Substitutions in an antibody Fv against a Bradyrhizobium histidine kinase

The target, a Bradyrhizobium histidine kinase (possibly one domain of it): MLDAPTTALLRVVLDNVCKNLSRYDTGARTHVASTILEAASTGEIRPDRLTQIGRDALSKAPPVRR

The starting Fv, numbered sequentially along each chain: VH: QVQLVQSGAEVKKPGASVKVSCKGSGYTFTSYNIHWVRQAPGQRLEWIGEILTDNGDTYYNQKFKGRVTLTVDISASTAYMELSSLRSEDTAVYYCARLKEDSSGHYYFDVWGQGTLVTVSS VL: DVVMTQSPLSLPVTPGEPASISCRSSQSLLLQLLIEDENWYLQKPGQSPQLLIYGVSNRFSGVPDRFSGSGSGTDFTLKISRVEAEDVGVYYCMQEVLGIFTFGQGTKVEIK

The predicted pose of the binder on its target:
């Protein structure tokens, strides 16, 4: 279980990485969230590193709609 | 002044379909998406789906996908919800509501229609 | 799959006294990160729902300042500092996760 400060950090990172996504780009948002959560679960707590992990995940996310 | 006005109550038999209308007035209809929410007697509110009024795209609660069809007639500023293969469990008041986004990016249903009672009985 | 649980489900109140309604969502940590908004609605007897609170703590236009919202994570609270007779009805919390809107069971507030 991640503690509350880490969960709050992940939420901030997620919102920042996904700020230009449409609310309907739910697959891309989910992919980024899953990726940064996995990184945090294995010990990554640095905000800039989590953000870069999230941005890399976003660039590889499959198309969300259609 | 902003209003959503729905069509009148319907009584249907099991297996039939119902189509409820929701006419918007007092605002630019294509600037806000229309959502549909139902409330069976004594039950909680249940989200059905949404339609993007500017292009007709739809997003459905998976529970209703395959039985519900949302459409819009932009020239009439009217959204429609059609629910098919009705059963007694579909007896409910059906609401339309518009989704607004505030300047801080929050989303909420600021205007609701008056509700349309659909009764399904044999 | 989001489950919204309100407490209490029935809340008899004396006018002038405070009231508090809790809303808790049960969901995976992944879905918790994906919560997009939290609202409170009041459905007065015989009426359509009306918005009270959006974004956890923002009062909608025209909503009296005796209503306040708070919370974080999966736990949210609506408070009425001094209940008035016109406050009777059923209160619903709502969350948006991945474009899906889920309502709580409702809390019926009535004058005792």
């Amino acid at each position: 279980m991640l503690d509350a400060p880490t969960t709050a950090l992940l939420r901030v990172v997620l919102d920042n990485v996904c700020k230009n996504l449409s609310r309907y780009d739910t697959g891309a948002r989910t992919h980024v969230a899953s990726t940064i959560l996995e990184a945090a679960s294995t010990g990554e707590i640095r905000p800039d590193r989590l953000t870069q992990i999230g941005r890399d995940a976003l660039s590889k996310a499959p198309p969300v709609r259609r | 002044q902003v209003q959503l006005v729905q069509s009148g109550a319907e009584v249907k038999k099991p297996g039939a379909s119902v189509k409820v209308s929701c006419k918007g007035s007092g605002y630019t209809f294509t600037s806000y998406n229309i959502h549909w929410v139902r409330q069976a007697p004594g039950q909680r509110l249940e989200w059905i789906g949404e339609i993007l009024t500017d292009n007709g795209d739809t997003y459905y609660n998976q529970k209703f996908k395959g039985r519900v069809t949302l459409t819009v007639d932009i020239s009439a500023s009217t959204a429609y919800m059609e629910l098919s293969s009705l059963r007694s469990e579909d007896t409910a008041v059906y609401y339309c509501a518009r989704l607004k986004e505030d300047s801080s990016g929050h989303y909420y249903f600021d205007v609701w229609g008056q509700g349309t009672l659909v009764t399904v009985s044999s | 799959d989001v489950v919204m649980t309100q407490s209490p489900l029935s809340l008899p109140v004396t006018p002038g006294e405070p009231a508090s309604i809790s809303c808790r969502s049960s969901q995976s940590l992944l879905l918790q990160l994906l919560i997009e908004d939290e609202n409170w609605y009041l459905q007065k007897p015989g009426q359509s729902p009306q918005l009270l609170i959006y974004g956890v703590s923002n009062r909608f236009s025209g909503v009296p300042d005796r209503f306040s919202g708070s919370g974080s994570g999966t736990d949210f609270t609506l408070k009425i500092s001094r209940v008035e007779a016109e406050d009777v009805g059923v209160y619903y919390c709502m969350q948006e996760v991945l474009g899906i809107f889920t309502f709580g069971q409702g809390t019926k507030v009535e004058i005792k």

Structures and outcomes alike were computed rather than measured, with each substitution's effect inferred from the predicted interface.

Step 1. Light Leu33Ile + Ile35Val changed CDR-L1, where Leu33 lay against target Leu10, Arg11 and Leu37, and both residues made backbone hydrogen bonds to Arg11. Predicted binding was stronger, and this became the parent. Both hydrogen bonds disappeared, but Ile33 kept hydrophobic contact, Val35 rested against target Arg11, and light Leu30 reached target Leu37. The loop may have fitted the helices better.

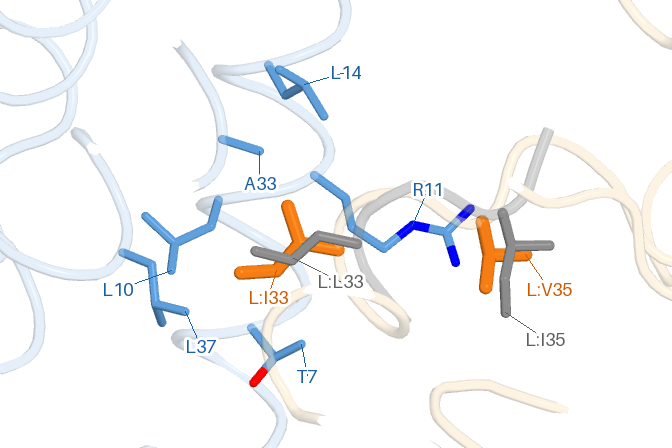
Light Leu33Ile + Ile35Val, with old side chains in gray, new ones in orange, and target residues including Leu10, Arg11 and Leu37 in blue. Throughout, dashed lines are the polar contacts of just the one model drawn; only those that persist from model to model count as bonds in the text.

Step 2. Light Glu36Gln removed the charge from a residue salt-bridged to target Arg29. It was computed to be favorable and was carried forward. Gln36 only grazed target Arg23 and Arg29, while light Glu38 gained a salt bridge to target Arg11. Perhaps the original bridge had not repaid the cost of partly burying a carboxylate.

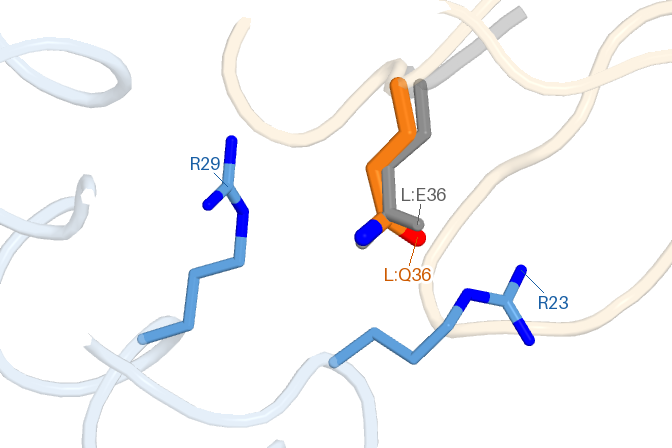
Light Glu36Gln with target Arg23 and Arg29.

Step 3. Heavy Tyr59Trp + heavy Leu99Asp + light Leu98Asn altered three loops. Tyr59 contacted target Tyr24 and hydrogen-bonded to target Arg65, Leu99 brushed target Arg23, and Leu98 leaned on target Thr26. The predicted loss was large, so the parent stayed. The complex could not be modelled reliably, leaving no contacts to single out a cause.

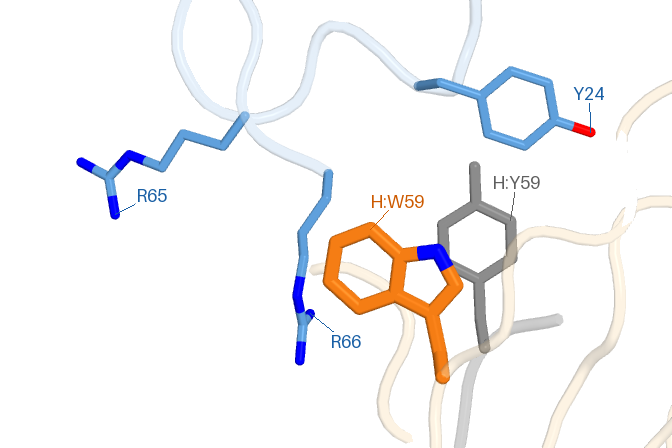
Heavy Tyr59Trp with target Tyr24, Arg65 and Arg66.

Step 4. Heavy Tyr108Phe took the hydroxyl off a CDR-H3 residue with no consistent target contact. It was predicted to be neutral and was not kept. Light Leu29 settled against target Leu2 and Leu37, but Phe108 also stayed out of the interface, which probably explains the indifference.

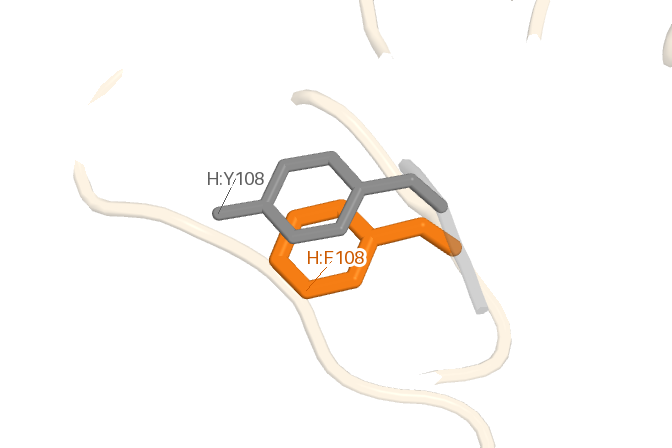
Heavy Tyr108Phe, with no target residue near enough to draw.

Step 5. Heavy Tyr59Arg replaced the CDR-H2 ring that met target Tyr24 and Arg65. Predicted binding was weaker, and the parent stood. Arg59 hydrogen-bonded to target Thr26, but the Fv shifted, losing the bridge from heavy Glu50 to target Arg23 and light-chain packing against target Thr30 and Arg11. A positive charge probably suited this arginine-rich surface less well than tyrosine.

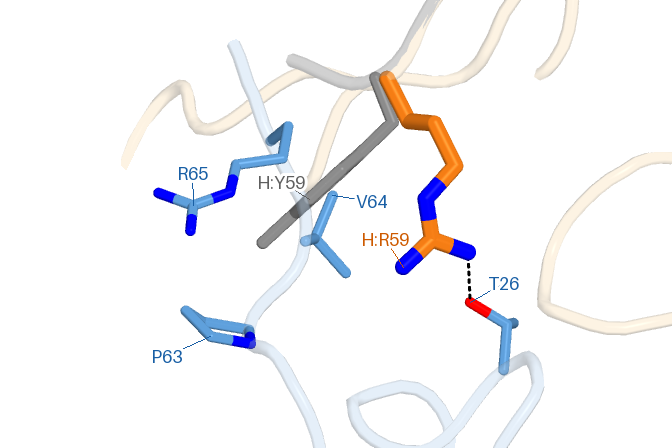
Heavy Tyr59Arg with target Thr26, Pro63, Val64 and Arg65, the old binder superimposed on the new pose.

Step 6. In heavy Tyr107Phe + light Leu34Ile, the tyrosine had lain against target Arg23 and the leucine against target Arg29, Thr30 and Ala33. The pair was predicted to be strongly deleterious and was dropped. Phe107 kept its contact, while Ile34 met Arg29 through a backbone hydrogen bond instead, and light Val35 and Glu38 lost contacts with target Arg11. Isoleucine's branching may have disturbed CDR-L1, though neither substitution was tested alone.

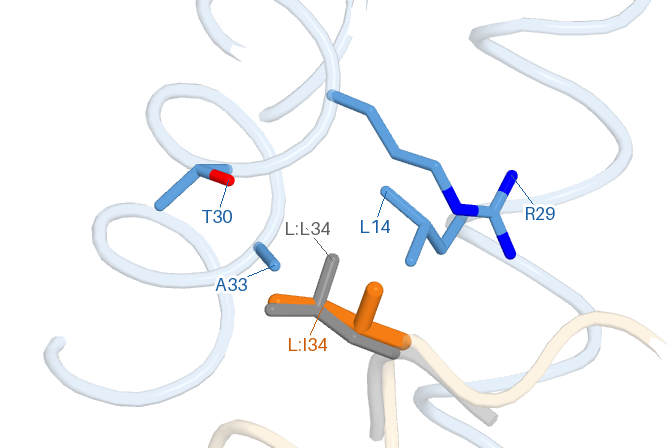
Light Leu34Ile with target Leu14, Arg29, Thr30 and Ala33.

Step 7. Heavy Leu99Glu + light Gly99Ala changed two residues that only skimmed target Arg23. Predicted binding was about the same, so neither was retained. Glu99 formed a salt bridge with Arg23 and Ala99 touched target Tyr24, but heavy Glu50 and light Glu38 lost their bridges. The gains and losses may have cancelled.

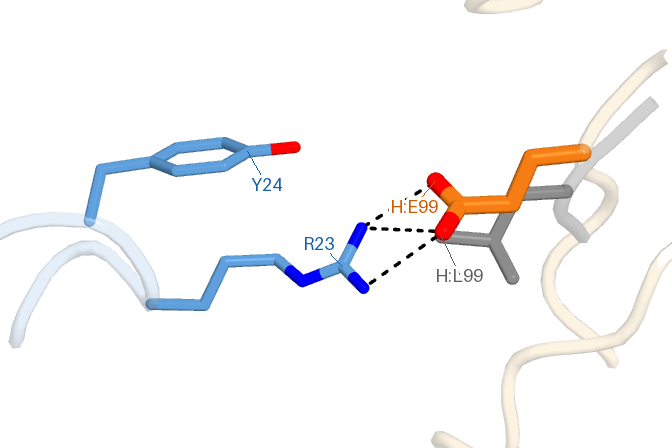
Heavy Leu99Glu with target Arg23 and Tyr24.

Step 8. Heavy Tyr108Phe + light Ile33Leu paired a noncontacting position with a reversion of Ile33, which in the parent touched target Thr7, Leu10 and Ala33. This was predicted to be harmless, and the parent remained. Leu33 recovered its starting contacts, and both backbone hydrogen bonds to target Arg11 returned as Arg11's contacts with the light Val35 and Glu38 side chains went. Either isomer seemed to fit.

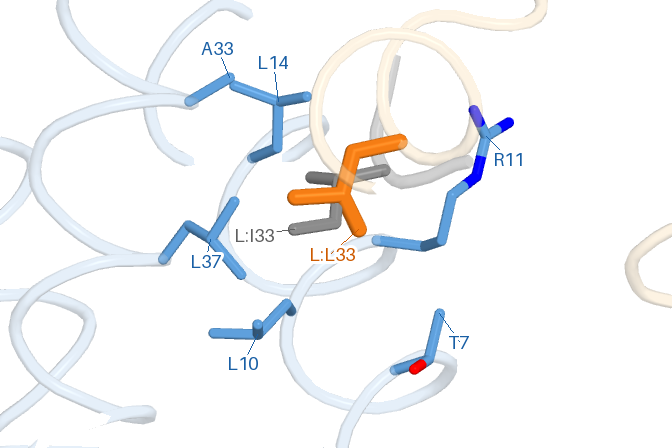
Light Ile33Leu with target Thr7, Leu10, Arg11, Ala33 and Leu37.

Step 9. Light Leu29Phe enlarged a residue in glancing contact with target Leu2, Thr7 and Leu37. With no clear predicted gain or loss, it was set aside. Phe29 rested on Leu2, light Ile33 reached target Leu14, and the light Glu38 bridge was lost. This position apparently had room for a ring.

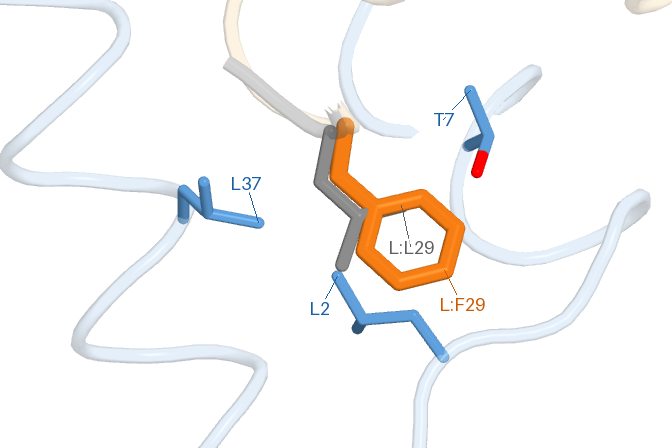
Light Leu29Phe with target Leu2, Thr7 and Leu37.

Step 10. Light Leu34Phe + Glu38Phe replaced the leucine against target Arg29, Thr30 and Ala33 and the glutamate paired with target Arg11. Predicted binding was far weaker, and both were discarded. No dependable binding geometry emerged. Two added rings might have crowded the loop, but there were no contacts to confirm it.

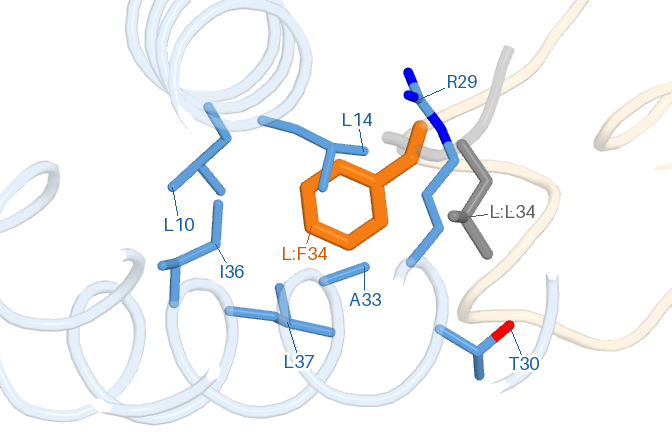
Light Leu34Phe with target residues including Leu14, Arg29, Thr30 and Ala33.

Step 11. Heavy Tyr107Asp put an acid where a ring had lain against target Arg23. The substitution was predicted to be neutral and was not adopted. Asp107 and heavy Glu101 both formed salt bridges with Arg23, suggesting that charge pairing roughly made up for the lost packing.

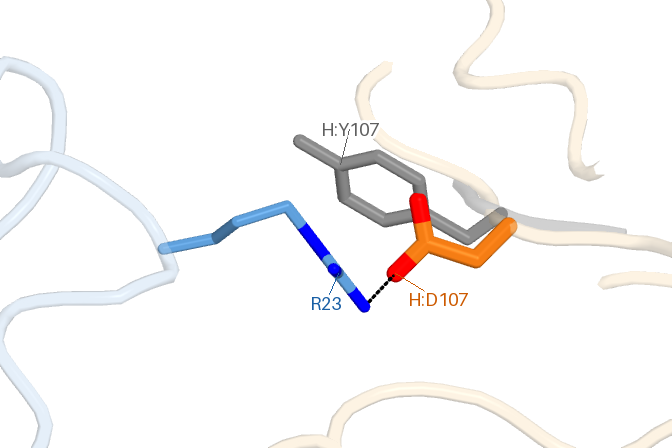
Heavy Tyr107Asp with target Arg23.

Step 12. Heavy Tyr32His + heavy Leu99Glu + light Ile33Leu came next. Tyr32 had no regular target contact, Leu99 grazed target Arg23, and Ile33 met target Thr7, Leu10 and Ala33. Predicted binding hardly moved, leaving the parent in place. His32 stayed unengaged, Glu99 bridged to Arg23, and the backbone hydrogen bonds to target Arg11 again replaced its light Val35 and Glu38 side-chain contacts. It looked like another even trade.

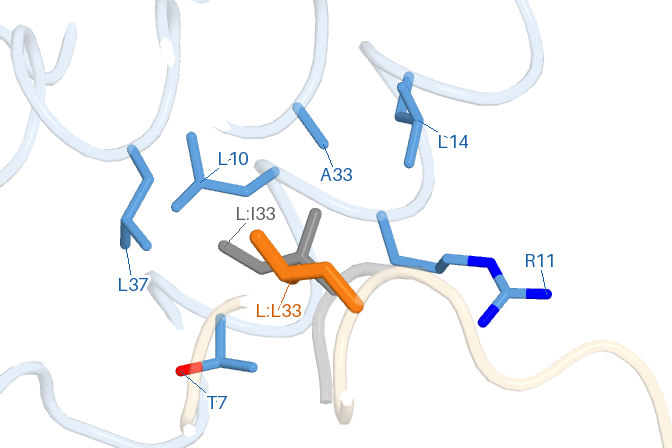
Light Ile33Leu with target residues including Leu10, Arg11 and Leu37.

Step 13. Heavy Leu52Asp + heavy Leu99Gln + light Gln95Tyr changed, respectively, a residue against target Tyr24, one brushing target Arg23 and one without lasting contact. The set was computed to be very unfavorable and was rejected. Gln99 hydrogen-bonded to Arg23, but Asp52 let go of Tyr24, and CDR-L1 lost contacts with target Thr30 and Arg11. Uncovering the Tyr24 ring plausibly contributed.

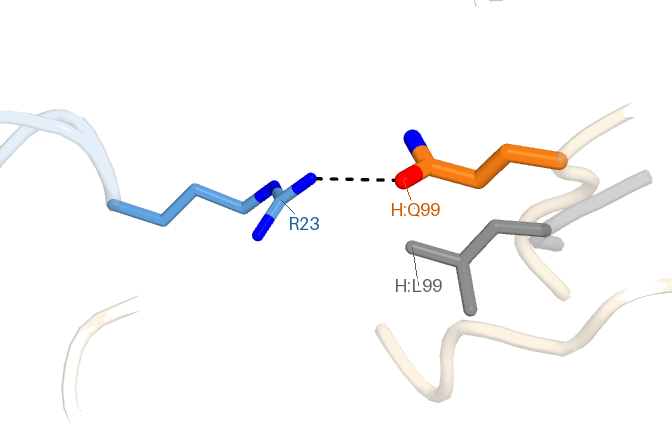
Heavy Leu99Gln with target Arg23.

Step 14. Heavy Leu52Phe + light Leu29Pro + light Leu98Val replaced leucines that sat against target Tyr24, loosely near target Leu2, Thr7 and Leu37, and against target Thr26. The result was a predicted loss, and the parent was kept. Phe52 and Val98 held the same partners, Pro29 remained marginal, and the light Glu38 bridge disappeared. These contacts did not clearly explain the result.

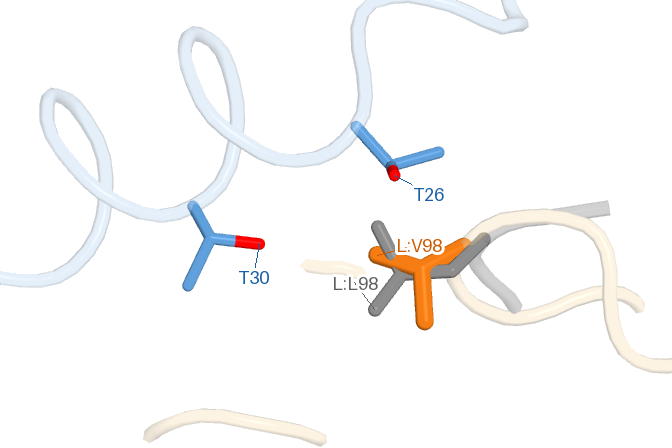
Light Leu98Val with target Thr26 and Thr30.

Step 15. Heavy Leu52Phe + heavy Leu99Ile + light Leu98Val changed the leucines beside target Tyr24, Arg23 and Thr26. This was predicted to be harmful and was not carried forward. Each new residue kept its neighbor, and although some packing appeared elsewhere, light Val35 and Glu38 lost contacts with target Arg11. The overlap with step 14 suggests a poorer fit for Phe52, Val98 or both.

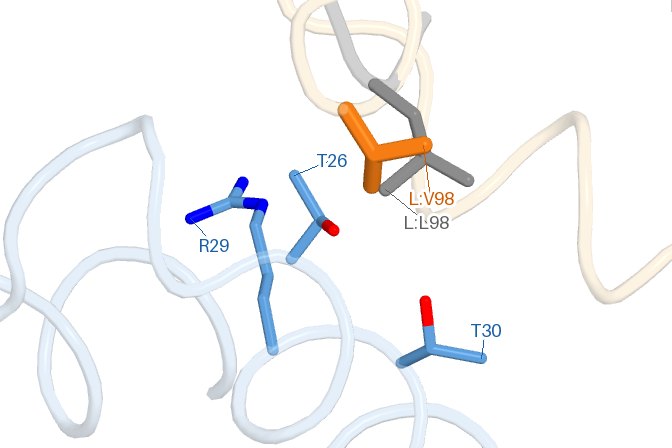
Light Leu98Val with target Thr26, Arg29 and Thr30.

Step 16. Heavy Leu99Glu + heavy Phe109Trp + light Gly99Val changed two residues skimming target Arg23, plus Phe109, which had no stable target contact. The combination was predicted to be beneficial and became the parent. Glu99 bridged to Arg23, Val99 packed against target Arg23 and Tyr24, and light Leu29 and Leu34 reached target Leu37 and Leu14, although the light Glu38 bridge went. Glu99 had brought no net gain in steps 7 and 12, so valine's bulk or an indirect effect of Trp109 probably contributed.

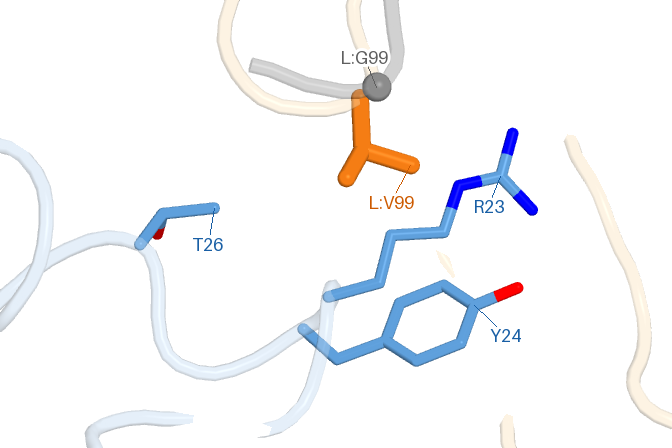
Light Gly99Val with target Arg23, Tyr24 and Thr26.

Step 17. Heavy Tyr107Asp + light Leu30Phe replaced the ring against target Arg23 and the leucine against target Ala33, Ser34 and Leu37. Predicted binding was much weaker, so the parent stayed. Asp107 bridged to Arg23 and Phe30 added target Thr30, but light Leu34 lost Thr30 and light Ile33 lost target Leu10. Since Asp107 was predicted to be neutral in step 11, crowding by Phe30 seems likelier, although Asp107 now also shared Arg23 with heavy Glu99.

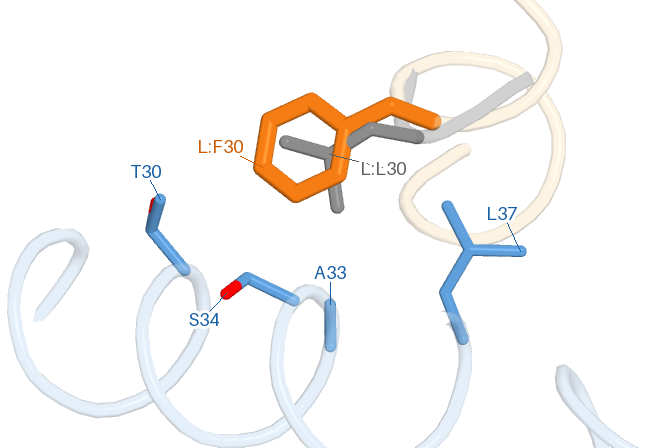
Light Leu30Phe with target Thr30, Ala33, Ser34 and Leu37.

Step 18. Heavy Glu50Leu + light Ile33Tyr changed a residue hydrogen-bonded to target Tyr24 and one nestled against target Leu10, Arg11 and Ala33. A large predicted loss followed, and neither was kept. Leu50 touched Tyr24 without the hydrogen bond, Tyr33 packed only against target Thr7, and light Leu29 and Leu30 lost helix contacts. The missing bond, the oversized ring or both may have been responsible.

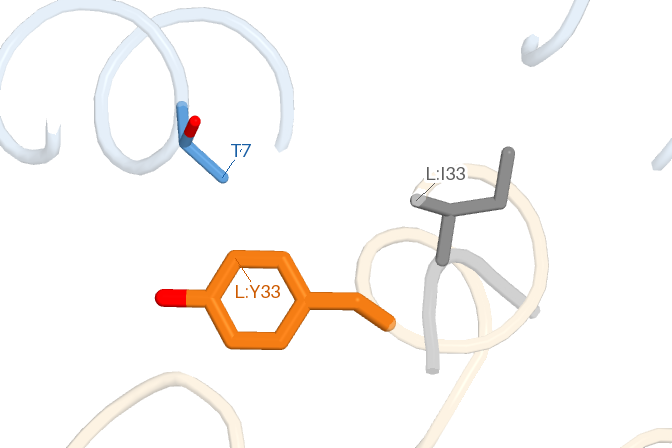
Light Ile33Tyr with target Thr7, the old binder superimposed on the new pose.

The best design came from step 16, with far stronger predicted binding than the start and a confidently modelled interface. It carried light Leu33Ile + Ile35Val + Glu36Gln + Gly99Val and heavy Leu99Glu + Phe109Trp.

Its sequence: VH: QVQLVQSGAEVKKPGASVKVSCKGSGYTFTSYNIHWVRQAPGQRLEWIGEILTDNGDTYYNQKFKGRVTLTVDISASTAYMELSSLRSEDTAVYYCAREKEDSSGHYYWDVWGQGTLVTVSS VL: DVVMTQSPLSLPVTPGEPASISCRSSQSLLLQILVQDENWYLQKPGQSPQLLIYGVSNRFSGVPDRFSGSGSGTDFTLKISRVEAEDVGVYYCMQEVLVIFTFGQGTKVEIK

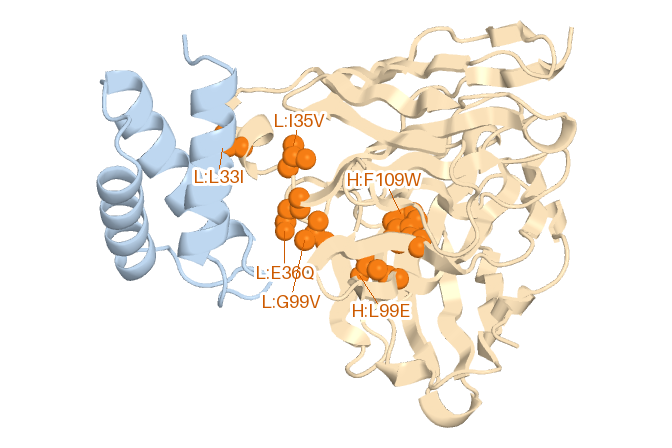
The whole final complex, with the target pale blue, the binder pale orange and side chains that differ from the start as orange spheres.

Against the target's helices, around Leu10, Leu14, Ala33 and Leu37, the predictions favored aliphatic side chains in CDR-L1: light Leu30, isoleucine or leucine at 33, and Leu34. Beside them they favored light Val35 at target Arg11 and neutral Gln36 over glutamate at target Arg29. Light position 29 tolerated phenylalanine, but every variant with a ring at light 30, 33 or 34 showed a large predicted loss, always alongside another substitution.

Around target Arg23, Tyr24 and Thr26, the favored design combined acids with close packing. Heavy Glu99 and light Glu96 paired with Arg23, heavy Tyr107 and light Val99 lay against it, heavy Glu50, Leu52 and Tyr59 held Tyr24, and light Leu98 covered Thr26. The predictions argued against arginine at heavy 59 and, less directly, against replacing heavy Glu50, heavy Leu52, light Leu34 or light Leu98. An extra salt bridge to this arginine-rich target was not in itself enough for a predicted gain.